Shaping a nanobody against a bacterial acetyltransferase

The starting design is a 123-residue nanobody that meets a bacterial acetyltransferase through its CDR2 and CDR3 loops and part of its framework. Residues are numbered sequentially along each chain, not by an antibody scheme.

Target sequence: MSSNPSPALPTVPVLETSRLLMRAFQATDFPALLAMCQEPDYYRYLTPGPLPGEEVWKLLLRSAGLWAVVGYGSWAIEEKATGQFIGSAGFLYLKRDLDPPLGEAPEMGWVLAPAAHGKGYATEAVAAAIAWGEVYFNHARTVCIINPENKASLRVAEKFGYREYARTTYHDGPIVLLERAGRAG

Starting nanobody: QVKLEESGGGSVQAGGSLRLSCAASGHIDGNSNMGWFRQVPGKEREGVARIFLSLGSTWYADSVRDRFTISQDNAKNTVYLQMNSLKLEDTAIYYCTLKPLTYRVLSSSAFVWGQGTQVTVSS

Here is the predicted structure of the unmutated complex.
Amino acid sequence: MSSNPSPALPTVPVLETSRLLMRAFQATDFPALLAMCQEPDYYRYLTPGPLPGEEVWKLLLRSAGLWAVVGYGSWAIEEKATGQFIGSAGFLYLKRDLDPPLGEAPEMGWVLAPAAHGKGYATEAVAAAIAWGEVYFNHARTVCIINPENKASLRVAEKFGYREYARTTYHDGPIVLLERAGRAG
Amino acid sequence: QVKLEESGGGSVQAGGSLRLSCAASGHIDGNSNMGWFRQVPGKEREGVARIFLSLGSTWYADSVRDRFTISQDNAKNTVYLQMNSLKLEDTAIYYCTLKPLTYRVLSSSAFVWGQGTQVTVSS
């Protein structure tokens, strides 16, 4: 029996799919996350350009902070066959300065390294995250925000029942606000 | 720190069987993934089989599905890979791995790798 340990970090639930392991972010994910953030196909719809290392480190810390402070967050996605970090999926609560505001709804988000595109991995990861969220949020409404030119992400969102309810601008770029309706539990 | 000790490799004729063992020393968080990767010299390492220790759920690469079985003995902190119907293509160095799946503040959890054991399948 282990001794009385120091206070532990919140446990991030592990999700498994046929090809993916969805787990807590770890500091060793930083080199792969940094490399991903330098790819034009990654940042085209997310940031004005590649993120410097300090900003990528903050992004990694934010993922851990969401679980610790909010009680839910995003997962690091690992491809089982290679053991490599290939992206992230999960729920965010970021206090975005939006009009209309997102309110209290959890925000579903996902991003994959460009080398992982075209393999159905986004659908596979989002399916697992949504299945977890149905239980955790007791079937509550969730939202996502997507650049309207990001057709691939719009198709994934629509596949899981997200429907557009508004359009606006955010950080000088267009976004579509989508919602997945809640239901009585 | 966790150390992994592999055994059970060797030479076998095609169609034969081998059983690999991997014993972990030290404390193992049940929220850990153990398993096997293999590497043919000059090629990338590839995952063979993995097991999530707390739930016992397993994963297999398509190339070994239905021929290989991963299992655990929690009392001995040991995982086994039963390799049946071995093919020439299974010749590789097999590495036992452990991946703790929790956050760490100062260090990140990475794959812990064994030293590897050679499996050679001959005609």

In CDR3, L101 rests against target V14 and L21, Y103 lies against target A24, F25 and A64, and the backbones of P100 and T102 hydrogen-bond to target Q26. Binder K99 and R50 form salt bridges with target E78, while the framework meets the target loop from A81 to G83.

All structures and binding effects here are computed, not measured. Each variant is compared with the template, meaning the best design so far, and every swap is in the nanobody.

1. Q: What does the CDR3 swap A110G do?
A: It is predicted to boost binding greatly, and the variant becomes the template. Alanine and glycine alike only graze target T28, but binder L101 gains contact with target R23. Glycine allows backbone angles that alanine disfavors, which may help the loop settle against the target.

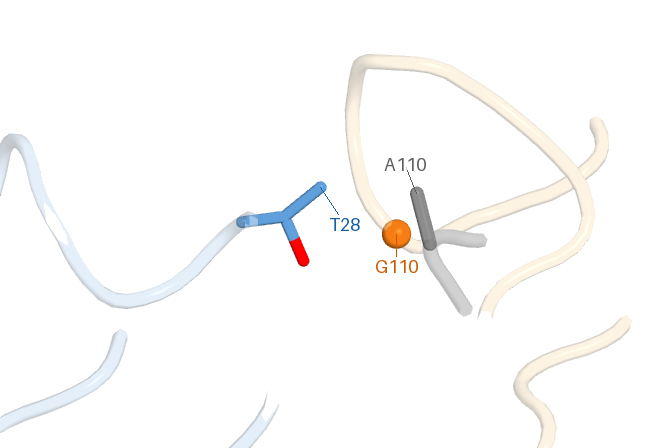
A110G beside target T28, with the old side chain in gray, the new one in orange and target residues in blue. The close-ups each come from a single predicted structure, whose polar contacts are dashed; only those that persist from model to model count as bonds in the text.

2. Q: How does Y103S, in CDR3, fare?
A: It ranks far worse. The template's tyrosine nestles among target L9, P10, V12, A24 and A64, whereas the serine variant cannot be placed reliably. Serine is probably too small and polar to fill this largely nonpolar pocket.

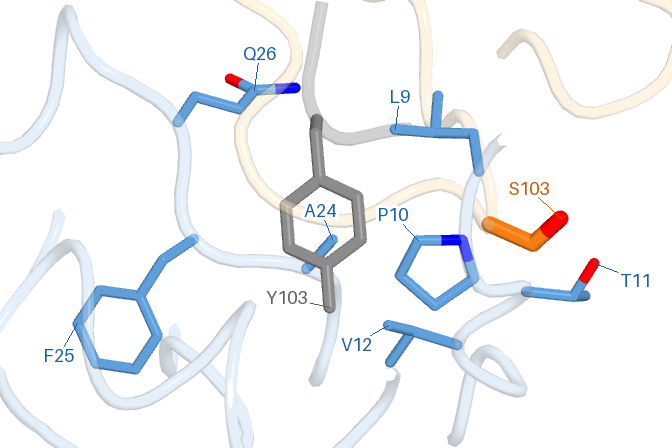
Y103S overlaid on the template's pose, near target L9, P10, V12, A24 and F25.

3. Q: What happens when CDR3 takes T102Y, S109D and F111W together?
A: The variant comes out far behind in the prediction. In the template, the T102 backbone bonds to target Q26, S109 brushes target T28, and F111 leans on target G83. With larger rings and an added negative charge, the binding arrangement becomes uncertain, and no single swap can be blamed.

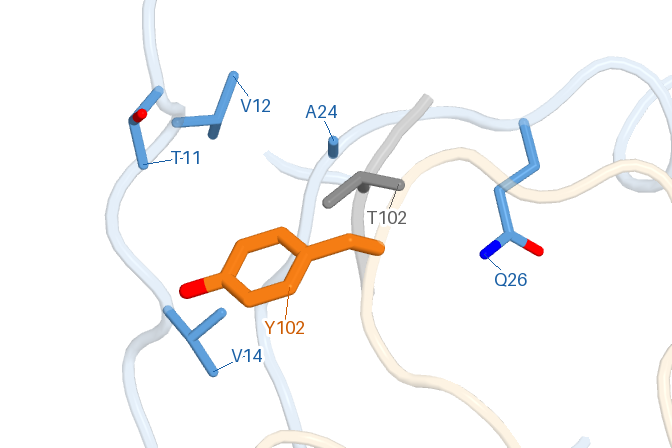
T102Y near target T11, V12, V14, A24 and Q26.

4. Q: And S109G on its own?
A: The predicted effect is negative, so serine stays in the template. Either residue makes only glancing contact with target T28, leaving the loss unexplained. Glycine's benefit at position 110 does not simply extend to its neighbor.

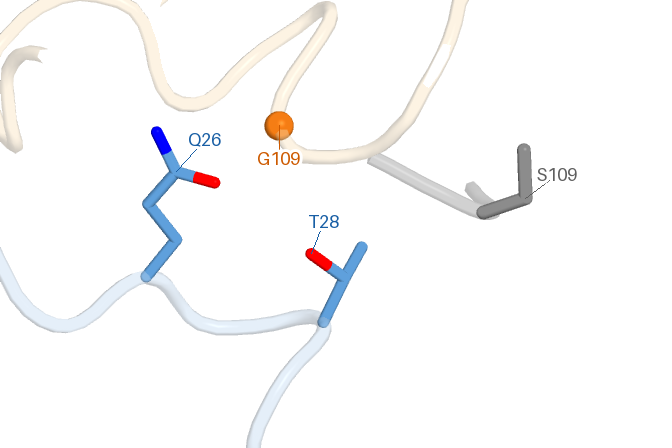
S109G near target Q26 and T28, with the old binder overlaid on the new pose.

5. Q: What comes of combining K99R, T102Q and S109G in CDR3?
A: This variant ranks better, and all three swaps enter the template. R99 keeps lysine's salt bridge with target E78 and hydrogen bond to target Q26, and still lies against the like-charged target R23. Q102 retains the backbone bond to Q26, while its greater reach adds contact with target T11 and V12 and a hydrogen bond to the V12 backbone. G109 still just skims target T28.

Elsewhere, binder L101 gains a backbone-to-backbone bond with target A24, and binder R104 replaces V105 against target Q26. The glutamine's new contacts are a plausible source of the gain, but neither it nor K99R is tested alone, and S109G ranks worse by itself.

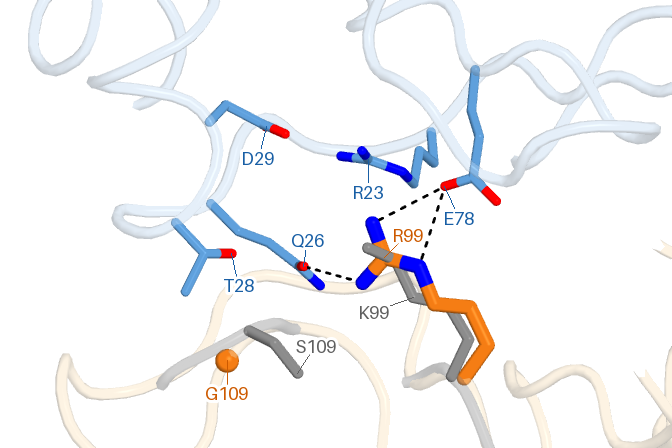
K99R and S109G with target R23, Q26, T28, D29 and E78.

6. Q: How does L101Y, in the middle of CDR3, compare?
A: It is predicted to diminish binding sharply. Leucine fits against target V14, L21 and R23 while its backbone pairs with target A24. Tyrosine yields no dependable pose, perhaps because its long, rigid side chain does not match that space.

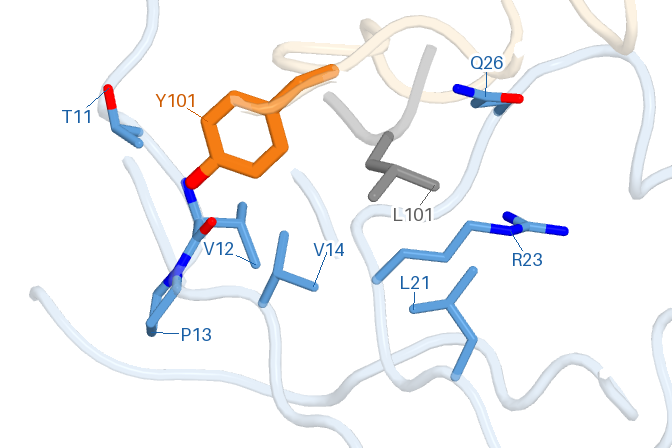
L101Y overlaid on the template's pose, near target V14, L21, R23 and Q26.

7. Q: What about the CDR3 set L101M, L106F and G110L?
A: Together they rank far worse, and the model cannot settle on a placement. The swaps alter L101's fit against target V14, L21 and R23, enlarge the residue touching target A27, and add a side chain where G110 skirts target Q26 and T28. Any of these could be responsible.

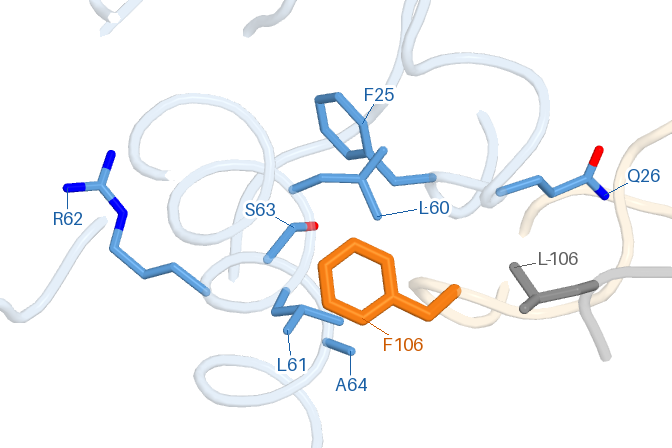
L106F overlaid on the template's pose, near target F25, Q26 and L60 to A64.

8. Q: What is the effect of N33Y in CDR1?
A: The predicted effect is strongly negative. Asparagine has only a faint contact with target L21, yet tyrosine leaves the complex without a trustworthy pose. A light contact need not mean spare room, and the ring may crowd the target or the nanobody's own loops.

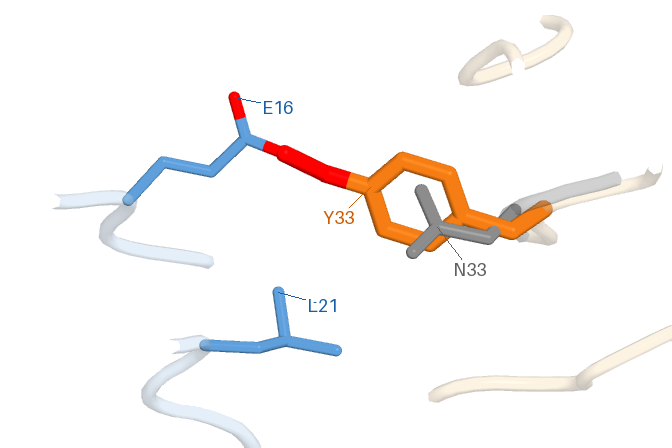
N33Y near target E16 and L21.

9. Q: How does position 101 respond to L101T?
A: The variant falls far behind in the prediction, with no convincing docked arrangement. Threonine is shorter and more polar than leucine, so it probably cannot cover target V14, L21 and R23. Taken with the tyrosine result, this suggests a site that selects for both shape and nonpolar character.

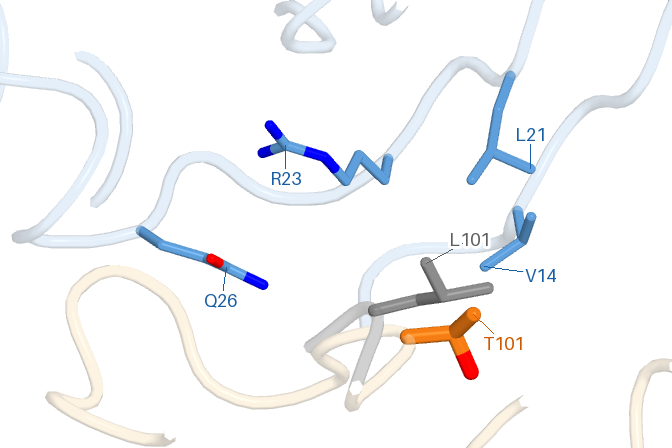
L101T with target V14, L21, R23 and Q26.

10. Q: What follows from F52M in CDR2, plus P100L and L101M in CDR3?
A: The combination ranks far worse, although much of the interface persists. M52 still meets target V14 and E16, the L100 backbone still bonds to target Q26, and M101 still touches target V14, L21 and R23. However, position 101 loses its backbone bond to target A24, and binder F111 loses contact with target G83. More flexible residues may hold the loops less precisely, but their separate effects are unknown.

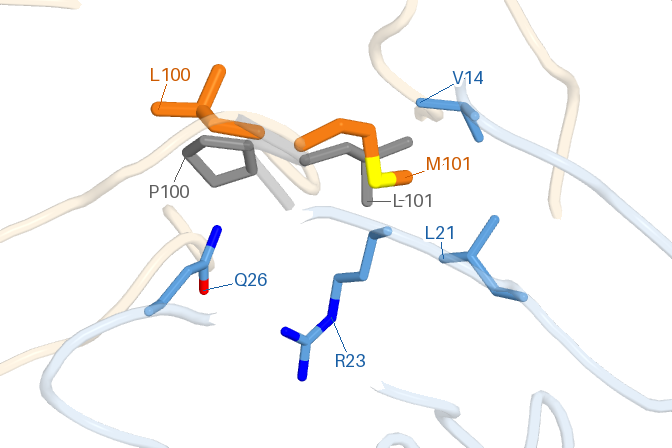
L101M and P100L near target V14, L21, R23 and Q26.

11. Q: Where does the CDR3 swap R99W rank?
A: It ranks far worse and gives no reliable pose. Arginine bridges to target E78 and hydrogen-bonds to target Q26. Tryptophan removes the charge clash with target R23, but it cannot form the salt bridge, and its bulk may fit poorly in this polar spot.

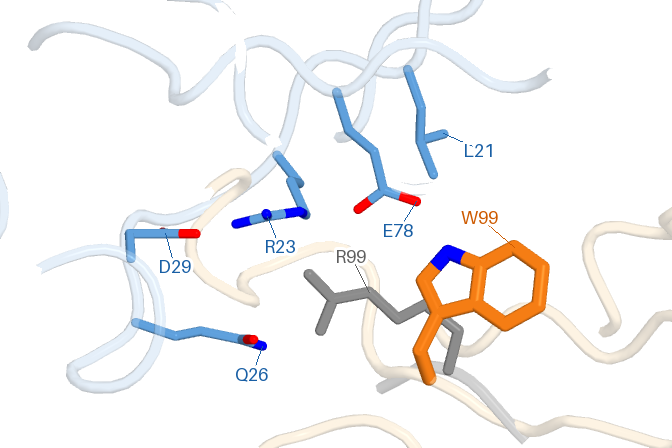
R99W overlaid on the template's pose, near target R23, Q26, D29 and E78.

12. Q: What does V105R do in CDR3?
A: It comes out ahead in the prediction and joins the template. Valine has no lasting contact with the target, whereas arginine lies along target L9 and hydrogen-bonds to the backbone of target P7. Binder Y103 also gains contact with target P10 and F25 and a bond to the backbone of target S63. The long side chain may steady the target's N-terminal stretch around the tyrosine.

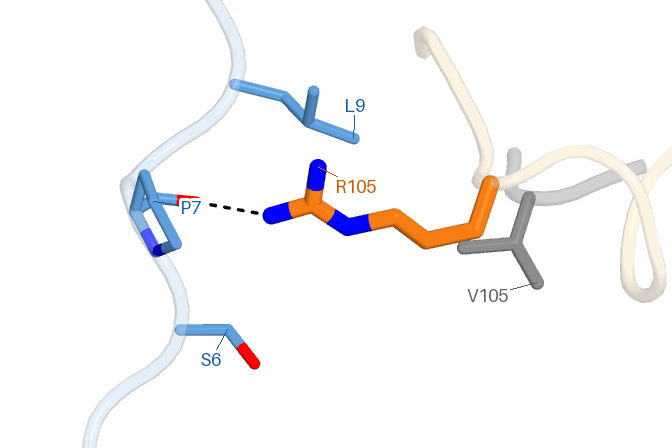
V105R beside target S6, P7 and L9.

13. Q: How do S57T in CDR2 and R99D and R105Y in CDR3 perform together?
A: They are predicted to diminish binding severely, and the pose becomes uncertain. In the template, S57 bonds to target E16, R99 pairs with target E78, and R105 reaches target P7 and L9. Putting a negative aspartate near E78 is a likely problem, though this variant does not isolate it.

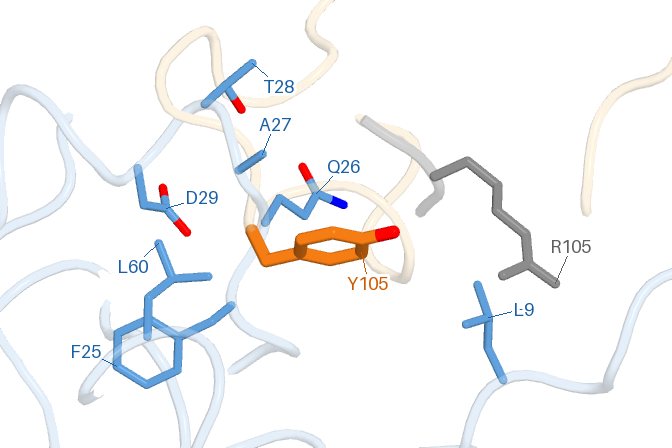
R105Y overlaid on the template's pose, near target L9, F25, Q26 and A27.

14. Q: What about L55Y in CDR2?
A: It ranks worse. Leucine just brushes target E16, and tyrosine makes no consistent contact at all. The larger ring adds no interface, though so small a change in contacts does not fully explain the decline.

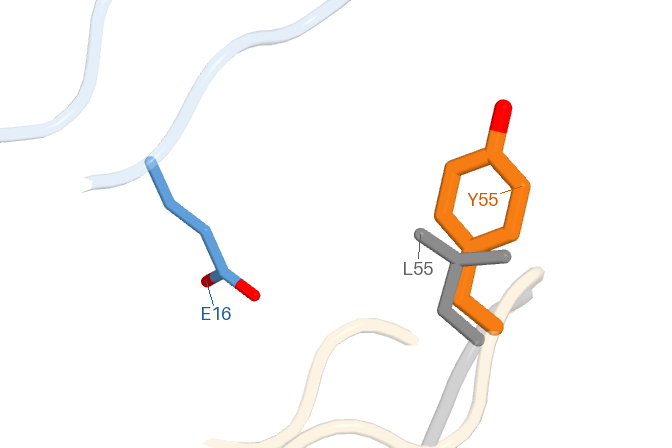
L55Y near target E16.

15. Q: What happens with R50V, also in CDR2?
A: The predicted effect is large and negative, with no credible placement of the binder. Arginine forms a salt bridge with target E78 and a hydrogen bond to the backbone of target K80. Valine's short, nonpolar side chain can make neither, which suggests that these links help anchor the nanobody.

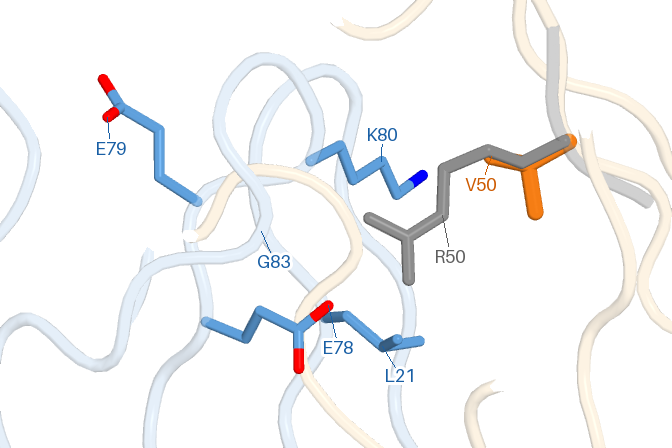
R50V overlaid on the template's pose, near target E78, E79, K80 and G83.

16. Q: How does a variant with N31S, F52A and Y103F, one swap in each CDR, compare?
A: It lands far behind in the prediction. S31 gives up a faint contact with target V14. A52 loses V14 too and only grazes target E16, while binder S57 loses its bond to E16. F103 fills the same pocket as tyrosine but, lacking the hydroxyl, drops the hydrogen bonds to target S63 and A64. Lost packing and lost bonds may both contribute.

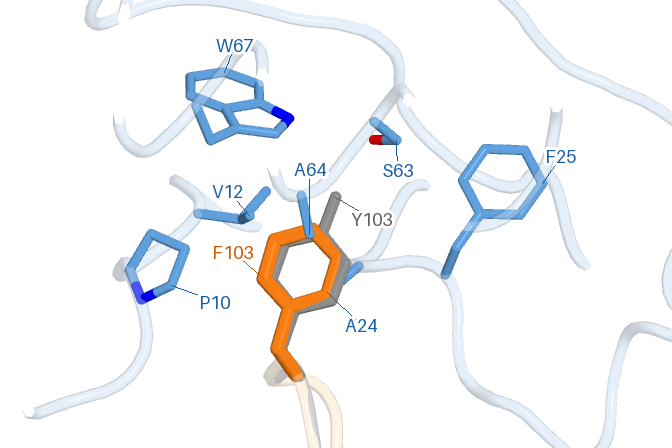
Y103F among target P10, V12, A24, F25, S63, A64 and W67.

17. Q: What does R105K change in CDR3?
A: The ranking is about the same, and the template keeps arginine. Lysine lacks the bond to the backbone of target P7 and only skims target S6 and L9. That bond therefore seems dispensable, and a long, positively charged side chain may be enough.

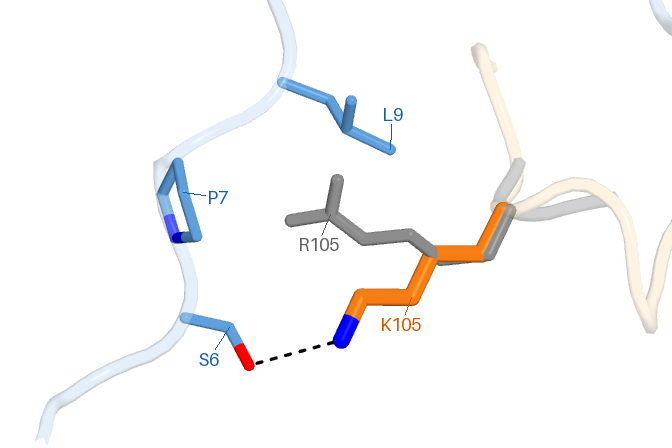
R105K beside target S6, P7 and L9.

The best design overall is variant 12, which carries K99R, T102Q, V105R, S109G and A110G. It ranks far better than the start and has a confidently predicted interface, in which the G110 backbone hydrogen-bonds to target Q26 and T28.

Final nanobody: QVKLEESGGGSVQAGGSLRLSCAASGHIDGNSNMGWFRQVPGKEREGVARIFLSLGSTWYADSVRDRFTISQDNAKNTVYLQMNSLKLEDTAIYYCTLRPLQYRRLSSGGFVWGQGTQVTVSS

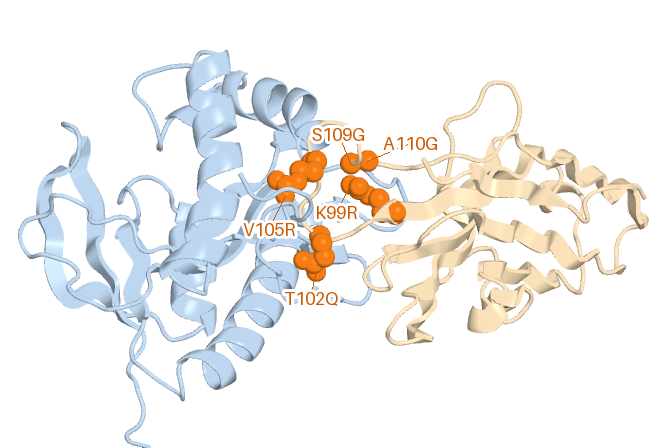
The whole final complex, with the target in pale blue, the binder in pale orange and side chains that differ from the start as orange spheres.

Against this target, the predictions favor a closely fitted CDR3. Binder position 101 prefers leucine against target V14, L21 and R23. Position 103 suits a large ring, with tyrosine filling the pocket that includes target L9, P10, V12, A24, F25 and W67 and bonding to target S63 and A64. Long, positive side chains at binder positions 50 and 99 complement target E78, and the CDR3 backbone pairs with target A24 and Q26.

Around that core, the predictions favor glycine at binder position 110 and arginine or lysine at 105. Glutamine at 102 and phenylalanine at 52 make useful-looking contacts, though their support comes only from combined swaps. The changes to avoid are removing the charge at 50 or 99, shrinking Y103 to serine, replacing L101 with tyrosine or threonine, and placing tyrosine at the lightly contacting positions 33 and 55.